# Side-chain replacements in a minibinder against phosphoinositide phospholipase C

The target is an amniote phosphoinositide phospholipase C, possibly a single domain of it.

Target sequence: MRSYVSFLFMQLISGYQLPPSNLSRTNKADPLVQIEIHGVPEDQVKQQTCVIKSNALCPRWNETFTFNVQVPELALVRFAVEDQISLAANEFLGQYTLPLLCMNKGYRHVPLFSKLGDRLDPASLFVYIWYY

Starting binder sequence: SKERKEEAVKRYFKFLPSASKSIKKPIVLALKAILRADIRGMSDDFIVKILLDLYQVIGEEGDPDILQIFIKLVQLFFRKRRN

Structure prediction before any mutation:
Amino acid sequence: MRSYVSFLFMQLISGYQLPPSNLSRTNKADPLVQIEIHGVPEDQVKQQTCVIKSNALCPRWNETFTFNVQVPELALVRFAVEDQISLAANEFLGQYTLPLLCMNKGYRHVPLFSKLGDRLDPASLFVYIWYY
Amino acid sequence: SKERKEEAVKRYFKFLPSASKSIKKPIVLALKAILRADIRGMSDDFIVKILLDLYQVIGEEGDPDILQIFIKLVQLFFRKRRN
């Protein structure tokens, strides 16, 4: 039905009380956020924030991302929060995956979940979301 | 909004059989997120239909992570029914 590409604008502002990793015994992670679009092959794309050093409590990225989405009706937006263990290795901390068209616009708290979709309360991200 | 979420769920179930293996787990995670947030606002019949359709995908796929996600969804539904 839709004949045009949708535009997704996102500002990754900050995190809150990010989950500890299984490989790190400290609560001081070096977090980054992968922002992934999943869907039809043309829409499979990934962008990421910079790494914040030694702050899992309230890291602040304040970075802006844009995506062009060919088939927004099938597009999923996934946030994957990772701890940078080394220059070549990251460890999973939490994720949130939701259809693009089910995301609420504006400033939003994004709850974080385990790999299996279990809530990791109170871990969250603070973002700004807009799409058209 | 509940209507938009229900329409999204229907679209993904149409897409799931033809979806590549790499996106099936993200789709199931997205479905779990929708149901977890709005389970009390959705009819039991709709949730049961979702669970039955998802069960068919699990049998074809064999991914243990998807199976675990499914089991947790079934537990969430039974918790809703007990209350």
């Amino acid at each position: 039905m839709r004949s045009y590409v949708s535009f997704l604008f996102m500002q990754l502002i900050s995190g809150y009380q990010l989950p500890p990793s299984n490989l790190s015994r400290t609560n001081k992670a070096d977090p980054l956020v992968q922002i992934e679009i999943h869907g039809v092959p043309e829409d499979q794309v990934k962008q990421q924030t910079c790494v914040i050093k030694s702050n899992a409590l309230c890291p602040r990225w304040n970075e802006t991302f844009t995506f062009n989405v060919q088939v927004p009706e099938l597009a999923l937006v996934r946030f994957a929060v990772e701890d940078q263990i080394s220059l070549a290795a990251n460890e999973f901390l939490g994720q949130y995956t939701l259809p693009l068209l089910c995301m609420n616009k504006g400033y939003r708290h994004v709850p974080l979940f385990s790999k299996l979709g279990d809530r990791l309360d109170p871990a969250s991200l603070f973002v700004y979301i807009w799409y058209y | 909004s509940k209507e938009r979420k229900e329409e999204a769920v229907k679209r993904y179930f149409k897409f799931l059989p033809s979806a590549s293996k790499s996106i099936k787990k993200p789709i199931v995670l997205a479905l779990k997120a929708i149901l977890r947030a709005d389970i009390r606002g959705m009819s039991d019949d709709f949730i049961v239909k979702i669970l039955l359709d998802l069960y068919q995908v699990i049998g074809e796929e064999g991914d243990p992570d998807i199976l675990q996600i499914f089991i947790k969804l079934v537990q969430l539904f039974f918790r809703k029914r007990r209350n």

All structures and outcomes described here are computed predictions, not experimental measurements.

## Step 1: isoleucine 23 to methionine

Ile23, in the binder's second helix, rests against target Gly39. When methionine replaces it, predicted binding stays about the same. The longer, flexible side chain also reaches target His38, and binder Arg4 gains a hydrogen bond to target Tyr131, but without evident benefit. The starting sequence remains the working design.

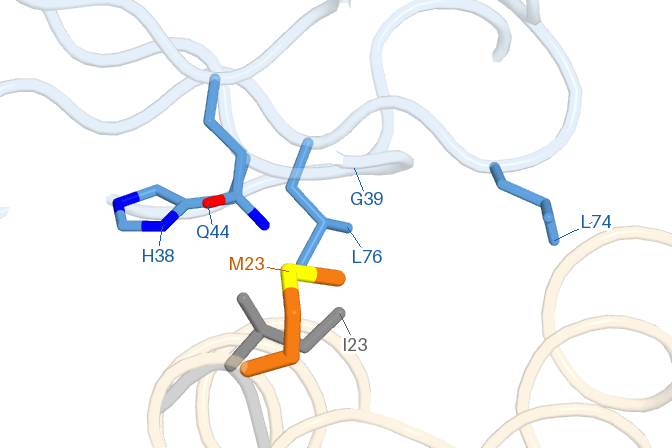
Isoleucine 23 to methionine near target His38 and Gly39, with the old side chain gray, the new one orange and target residues blue. These views use one predicted model apiece and draw its polar contacts as dashes; the description keeps to bonds found in a majority of the models.

## Step 2: alanine 30 to glutamine

Binder Ala30, in the second helix, lies against target Thr97, Leu98 and Pro99. Following the replacement, the complex shows severely impaired predicted binding. No reliable arrangement of the two proteins emerges, probably because a long, polar side chain cannot fit where a methyl group meets the target strand. Alanine stays.

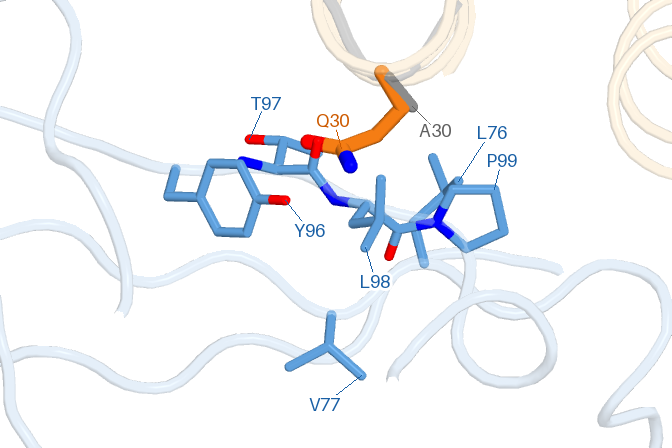
Alanine 30 to glutamine, overlaid on the working design's pose beside target Thr97, Leu98 and Pro99.

## Step 3: phenylalanine 15 to lysine and isoleucine 34 to threonine

Phe15, in the binder's first helix, contacts target Leu74, while Ile34, in the second, contacts target Pro99. Swapping in lysine and threonine is expected to leave a far weaker binder. Its placement on the target becomes uncertain. Both replacements put polar groups at nonpolar contacts, a plausible cause, although their effects cannot be separated. Neither is kept.

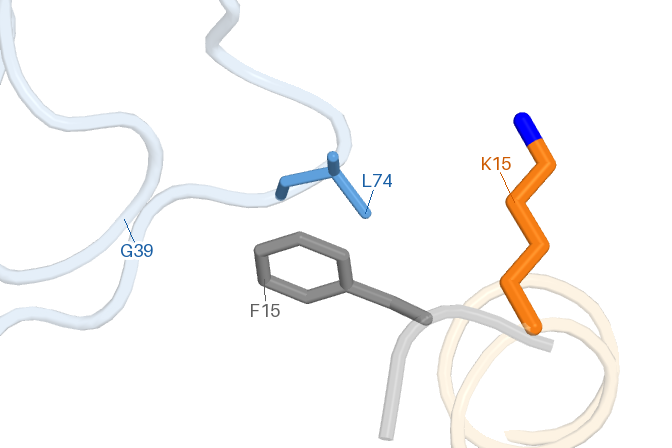
Phenylalanine 15 to lysine, superimposed on the working design's pose near target Gly39 and Leu74.

## Step 4: alanine 8 to isoleucine

Binder Ala8, in the first helix, only grazes target Cys102. With isoleucine, the binder appears in the model to bind more tightly. Ile8 sits against target Pro99 and Cys102, probably filling nonpolar space that alanine leaves open. Binder Arg11, Phe15 and Ile34 also gain contacts with target Leu74, Gly39 and Cys102, respectively. Ile8 enters the working design.

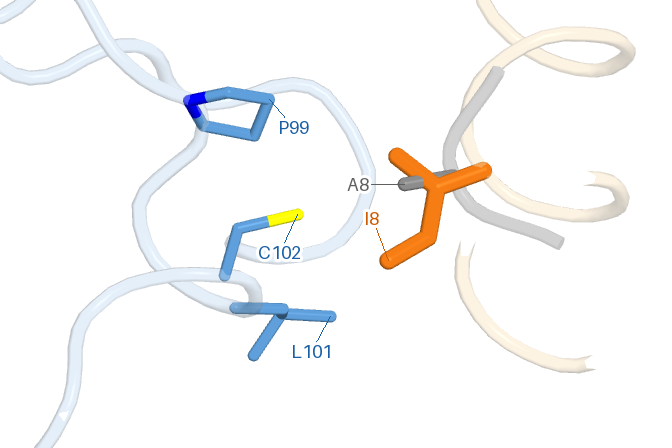
Alanine 8 to isoleucine beside target Pro99, Leu101 and Cys102.

## Step 5: arginine 11 to threonine and arginine 36 to tyrosine

Binder Arg11, in the first helix, touches target Glu73 and Leu74 and hydrogen-bonds to the Glu73 backbone. Arg36, in the second, skims target Phe113, Gly117 and Arg119. With both replacements, the binder's predicted hold loosens.

Tyr36 settles against target Phe113 and Arg119, but the short Thr11 scarcely reaches its partners. Binder Lys32 also loses its hydrogen bond to the target Leu116 backbone and its salt bridge to target Asp118. These losses may outweigh the aromatic contact, and the pair is dropped.

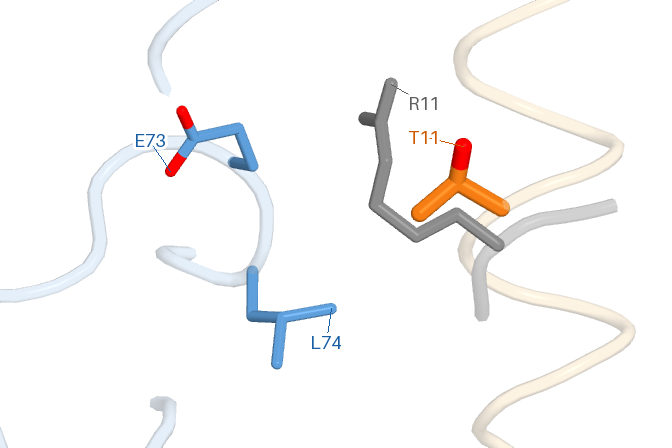
Arginine 11 to threonine near target Glu73 and Leu74.

## Step 6: phenylalanine 15 to arginine and arginine 36 to glutamine

Binder Phe15 now contacts target Gly39 and Leu74, while Arg36 remains at the edge of the interface. The predictions class this pair as strongly affinity-reducing.

Arg15 keeps both contacts and hydrogen-bonds to both backbones, and Gln36 stays peripheral. However, binder Lys32 again loses its bonds, and Ala30 parts from target Leu98. The new hydrogen bonds may not repay the cost of placing a charge against leucine, though Gln36 could contribute. Both are discarded.

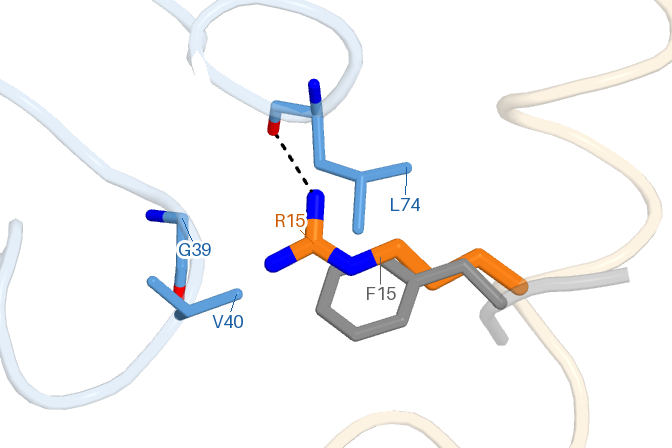
Phenylalanine 15 to arginine beside target Gly39, Val40 and Leu74.

## Step 7: tyrosine 12 to methionine

Binder Tyr12, in the first helix, contacts target Leu74, Leu76 and Pro99 and hydrogen-bonds to the backbones of Leu74 and Ala75. When methionine is introduced, binding should weaken, according to the model. Met12 preserves the nonpolar contacts but makes neither hydrogen bond, and binder Arg11 loses its bond to target Glu73. Tyrosine is retained, its hydroxyl probably supplying anchoring that nonpolar bulk alone cannot.

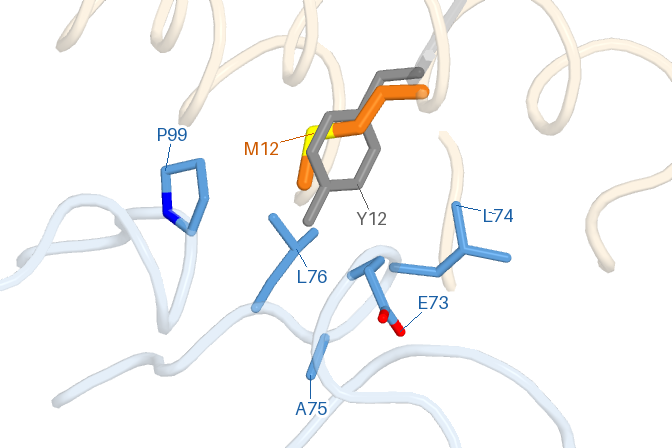
Tyrosine 12 to methionine among target Leu74, Ala75, Leu76 and Pro99.

## Step 8: serine 22 to threonine

Binder Ser22, in the second helix, brushes target Gln44. Following the replacement, the complex shows essentially unchanged predicted binding. Thr22 makes no persistent contact, and binder Phe15 slips from target Gly39, suggesting that both contacts matter little. The working design keeps serine.

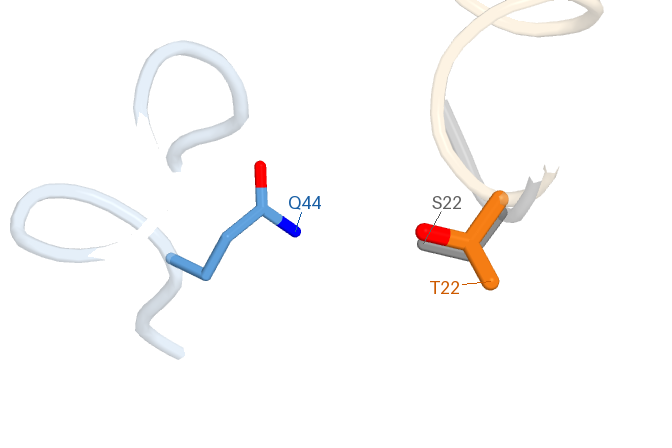
Serine 22 to threonine near target Gln44.

## Step 9: alanine 30 to serine and isoleucine 69 to valine

Binder Ala30 faces target Thr97 through Pro99, and Ile69, in the fourth helix, contacts target Leu116. Swapping in serine and valine is predicted to leave a much weaker binder. The model finds no dependable docking arrangement. A hydroxyl may be poorly accommodated at the close-fitting position 30, or valine may cover Leu116 less well. Neither is adopted.

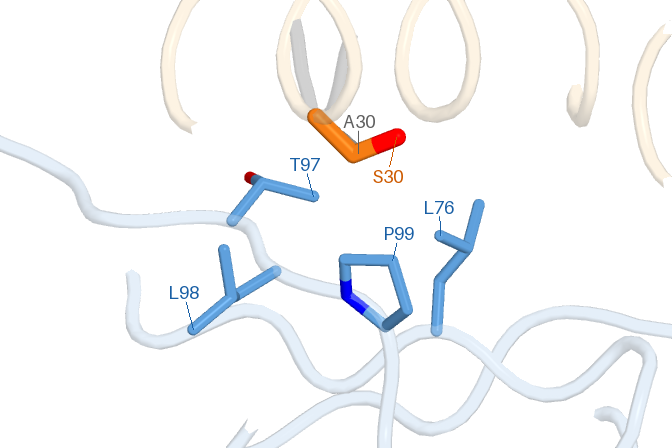
Alanine 30 to serine beside target Thr97, Leu98 and Pro99.

## Step 10: arginine 11 to glutamine and aspartate 65 to asparagine

Binder Arg11 reaches target Glu73 and Leu74, while Asp65, in the fourth helix, touches target Leu116. With both replacements, the binder appears to bind less tightly in the prediction. Asn65 keeps its contact, but Gln11 loses the backbone hydrogen bond and most of its contact. As in step 5, arginine's length and charge may suit the acidic Glu73, though neither step isolates this. The pair is dropped.

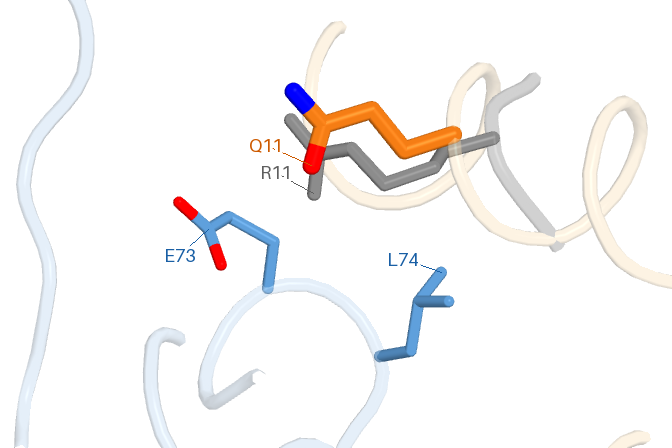
Arginine 11 to glutamine near target Glu73 and Leu74.

## Step 11: leucine 29 to isoleucine

Binder Leu29, in the second helix, lies against target Leu116. With isoleucine, the predicted hold on the target loosens sharply. No trustworthy bound structure results. Since the two residues are isomers, shape is the likely cause: branching next to the backbone may crowd the site or strain the helix. Leucine stays.

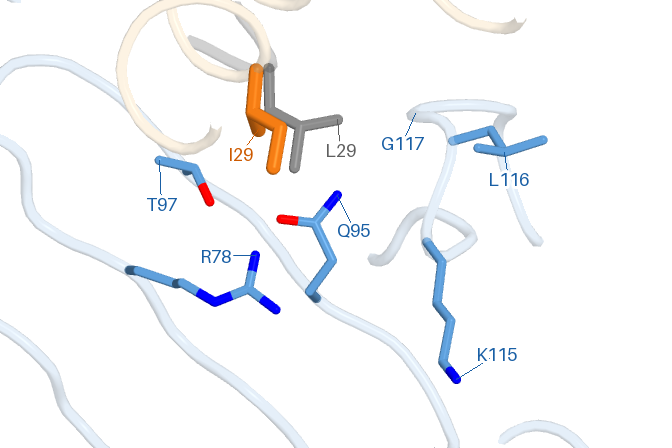
Leucine 29 to isoleucine, overlaid on the working design's pose near target Thr97, Lys115 and Leu116.

## Step 12: arginine 4 to lysine and phenylalanine 15 to leucine

In the binder's first helix, Arg4 lightly touches target Leu101, and Phe15 contacts target Gly39 and Leu74. This pair is predicted to reduce affinity greatly. Lys4 remains marginal, while Leu15 keeps Leu74 but loses Gly39. That small difference does not explain the size of the decline, though the aromatic ring's breadth may matter. Both are discarded.

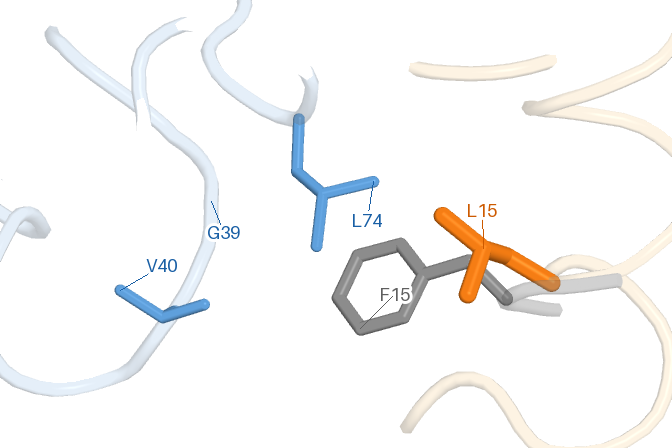
Phenylalanine 15 to leucine beside target Gly39, Val40 and Leu74.

## Step 13: alanine 33 to asparagine and alanine 37 to glutamate

In the binder's second helix, Ala33 grazes target Tyr96, Thr97 and Leu98, and Ala37 has no lasting contact. When both replacements are applied, predicted binding strengthens.

Asn33 lies against target Tyr96 and hydrogen-bonds to the Thr97 backbone, while Glu37 just reaches Tyr96. Binder Arg36 gains a hydrogen bond to the target Gly117 backbone. An amide plausibly suits the strand's available backbone groups, but the gain belongs to the pair. Both join the working design.

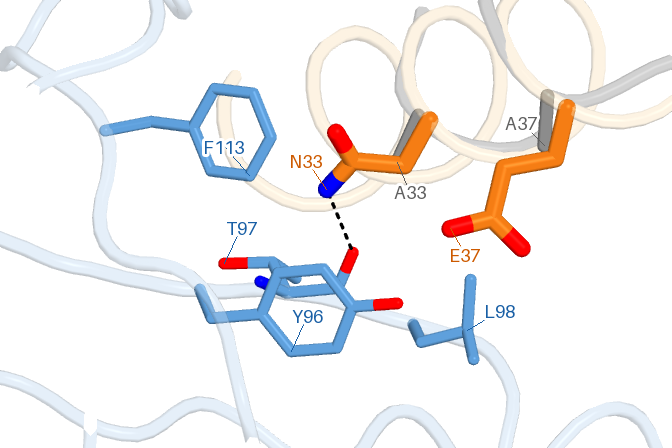
Alanine 33 to asparagine and alanine 37 to glutamate near target Tyr96, Thr97, Leu98 and Phe113.

## Step 14: isoleucine 23 to methionine and proline 26 to leucine

In the binder's second helix, Ile23 now touches target His38 and Gly39, and Pro26 touches His38. Following both replacements, the complex shows improved predicted binding.

Met23 contacts target His38 and Leu76, and Leu26 spans target His38, Arg78 and Thr97. Binder Glu37 gains a hydrogen bond to target Tyr96, although Arg11 loses its bond to target Glu73. Leucine probably covers the strands better than proline and may steady the helix. Met23 alone was neutral in step 1, which points to Leu26 or the combination. Both are carried forward.

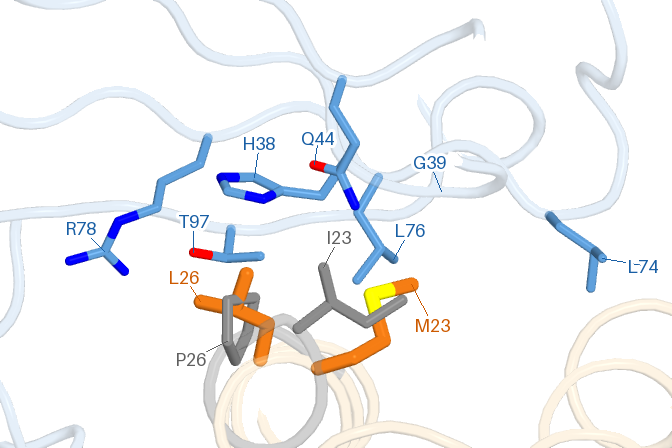
Isoleucine 23 to methionine and proline 26 to leucine beside target His38, Leu76, Arg78 and Thr97.

## Step 15: isoleucine 34 to glutamine and aspartate 65 to threonine

Binder Ile34 contacts target Pro99 and Cys102, and Asp65 contacts target Leu116. Swapping in glutamine and threonine is expected to leave a far weaker binder. Gln34 keeps both contacts, Thr65 largely withdraws from Leu116, and binder Tyr12 loses its hydrogen bond to target Leu74. A long polar side chain may suit the nonpolar patch poorly, but either replacement could be responsible. Neither is kept.

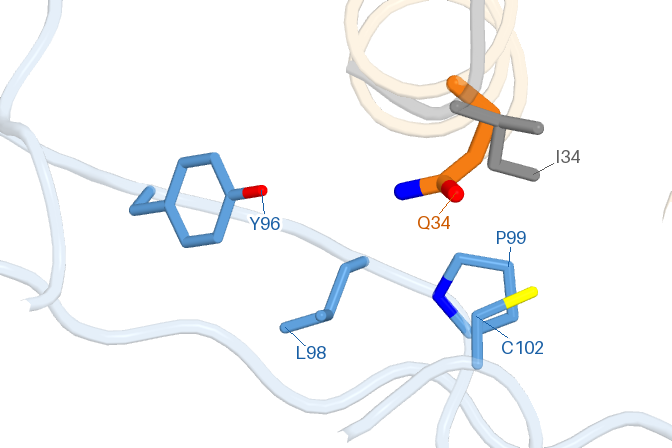
Isoleucine 34 to glutamine near target Leu98, Pro99 and Cys102.

## Step 16: alanine 30 to glycine and isoleucine 34 to threonine

Binder Ala30 now contacts target Thr97 and Pro99, while Ile34 contacts Pro99 and Cys102. With both replacements, the modelled binder appears to bind about as tightly.

Both smaller residues make only faint contact. Binder Lys72 trades packing against target Leu116 for a backbone hydrogen bond, and Tyr12 loses its bond to target Leu74. Smaller residues thus seem tolerable here, perhaps because steps 13 and 14 added support nearby. The working design is unchanged.

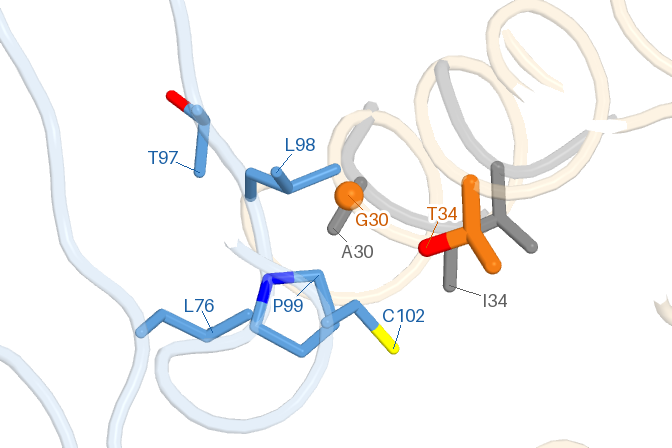
Alanine 30 to glycine and isoleucine 34 to threonine beside target Thr97, Leu98, Pro99 and Cys102.

## Step 17: alanine 30 to glycine and aspartate 38 to phenylalanine

Binder Ala30 meets target Thr97 and Pro99, while Asp38, in a binder loop, has no stable target contact. With this pair, the predicted hold loosens. Gly30 makes little contact and Phe38 only brushes target Cys102, which binder Lys5 now touches. Given step 16, a largely exposed phenylalanine is the likelier liability, although it is not tested alone. The pair is dropped.

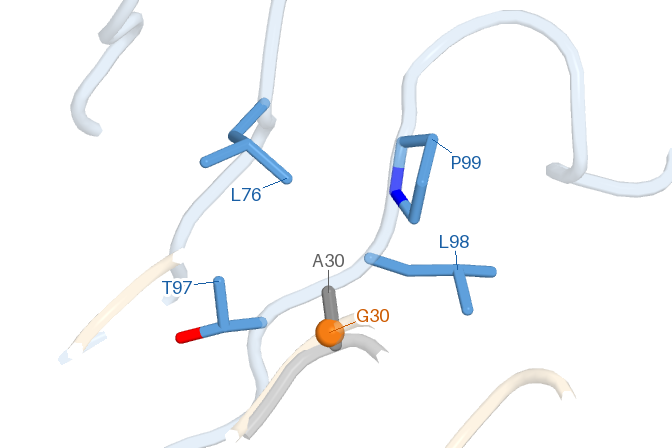
Alanine 30 to glycine near target Thr97, Leu98 and Pro99.

## Step 18: alanine 30 to glycine and isoleucine 47 to valine

Binder Ala30 rests against the target strand, whereas Ile47, in the third helix, makes no sustained target contact. The predictions class this pair as roughly affinity-neutral. Gly30 again grazes target Thr97 through Pro99, and Val47 stays clear of the interface. The alanine methyl group therefore seems dispensable in this design, but nothing is gained and neither replacement is adopted.

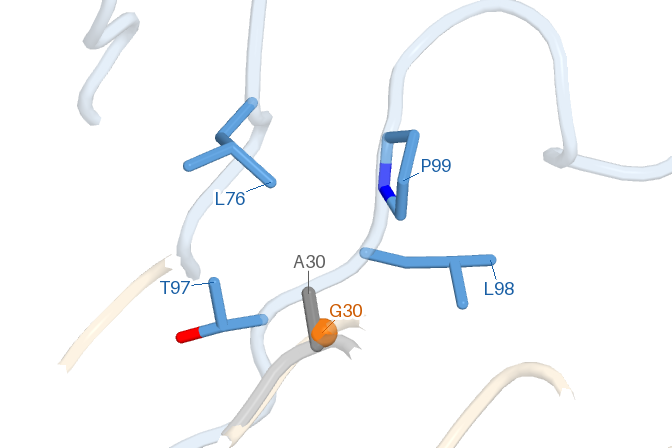
Alanine 30 to glycine beside target Leu76, Thr97, Leu98 and Pro99.

## What the predictions favor

The best design is the one from step 14, carrying Ile8, Met23, Leu26, Asn33 and Glu37. Its interface is modelled with confidence, and its predicted binding is far better than that of the start.

Final binder sequence: SKERKEEIVKRYFKFLPSASKSMKKLIVLALKNILREDIRGMSDDFIVKILLDLYQVIGEEGDPDILQIFIKLVQLFFRKRRN

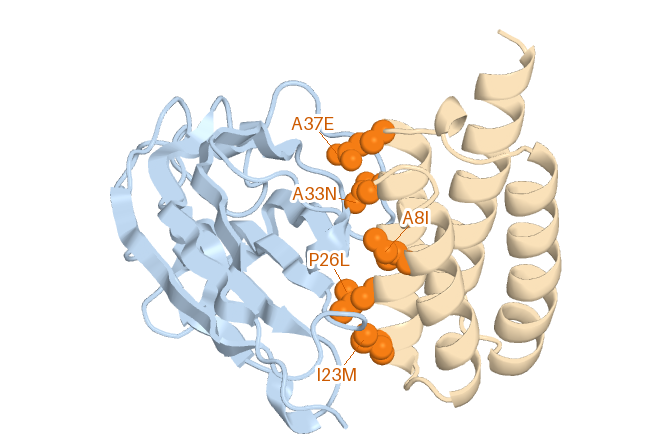
The final complex, with the target pale blue, the binder pale orange and side chains that differ from the start as orange spheres.

The predictions favor nonpolar coverage of the target's Leu74, Leu76, Pro99 and Cys102. On the binder's first helix, this means isoleucine at 8 and tyrosine at 12, which also hydrogen-bonds to the target backbone. Phe15 and Arg11 appear worth keeping, although both are replaced only in pairs.

On the second helix, the predictions favor Met23 with Leu26 over target His38, Leu76, Arg78 and Thr97, and the polar pair Asn33 and Glu37 for hydrogen bonds to target Thr97 and Tyr96. Binder position 30 needs to stay small, as alanine or glycine, while 34 accepts isoleucine or, in the improved design alongside Gly30, threonine. Binder Asp65, Gln68, Ile69 and Lys72 surround target Leu116, with Lys72 forming a salt bridge to target Asp118.

The clearest binder replacements to avoid are glutamine at 30, isoleucine at 29 and methionine at 12. Paired replacements also argue, less directly, against a positive charge or leucine at 15, serine at 30, glutamine at 34 and phenylalanine at 38.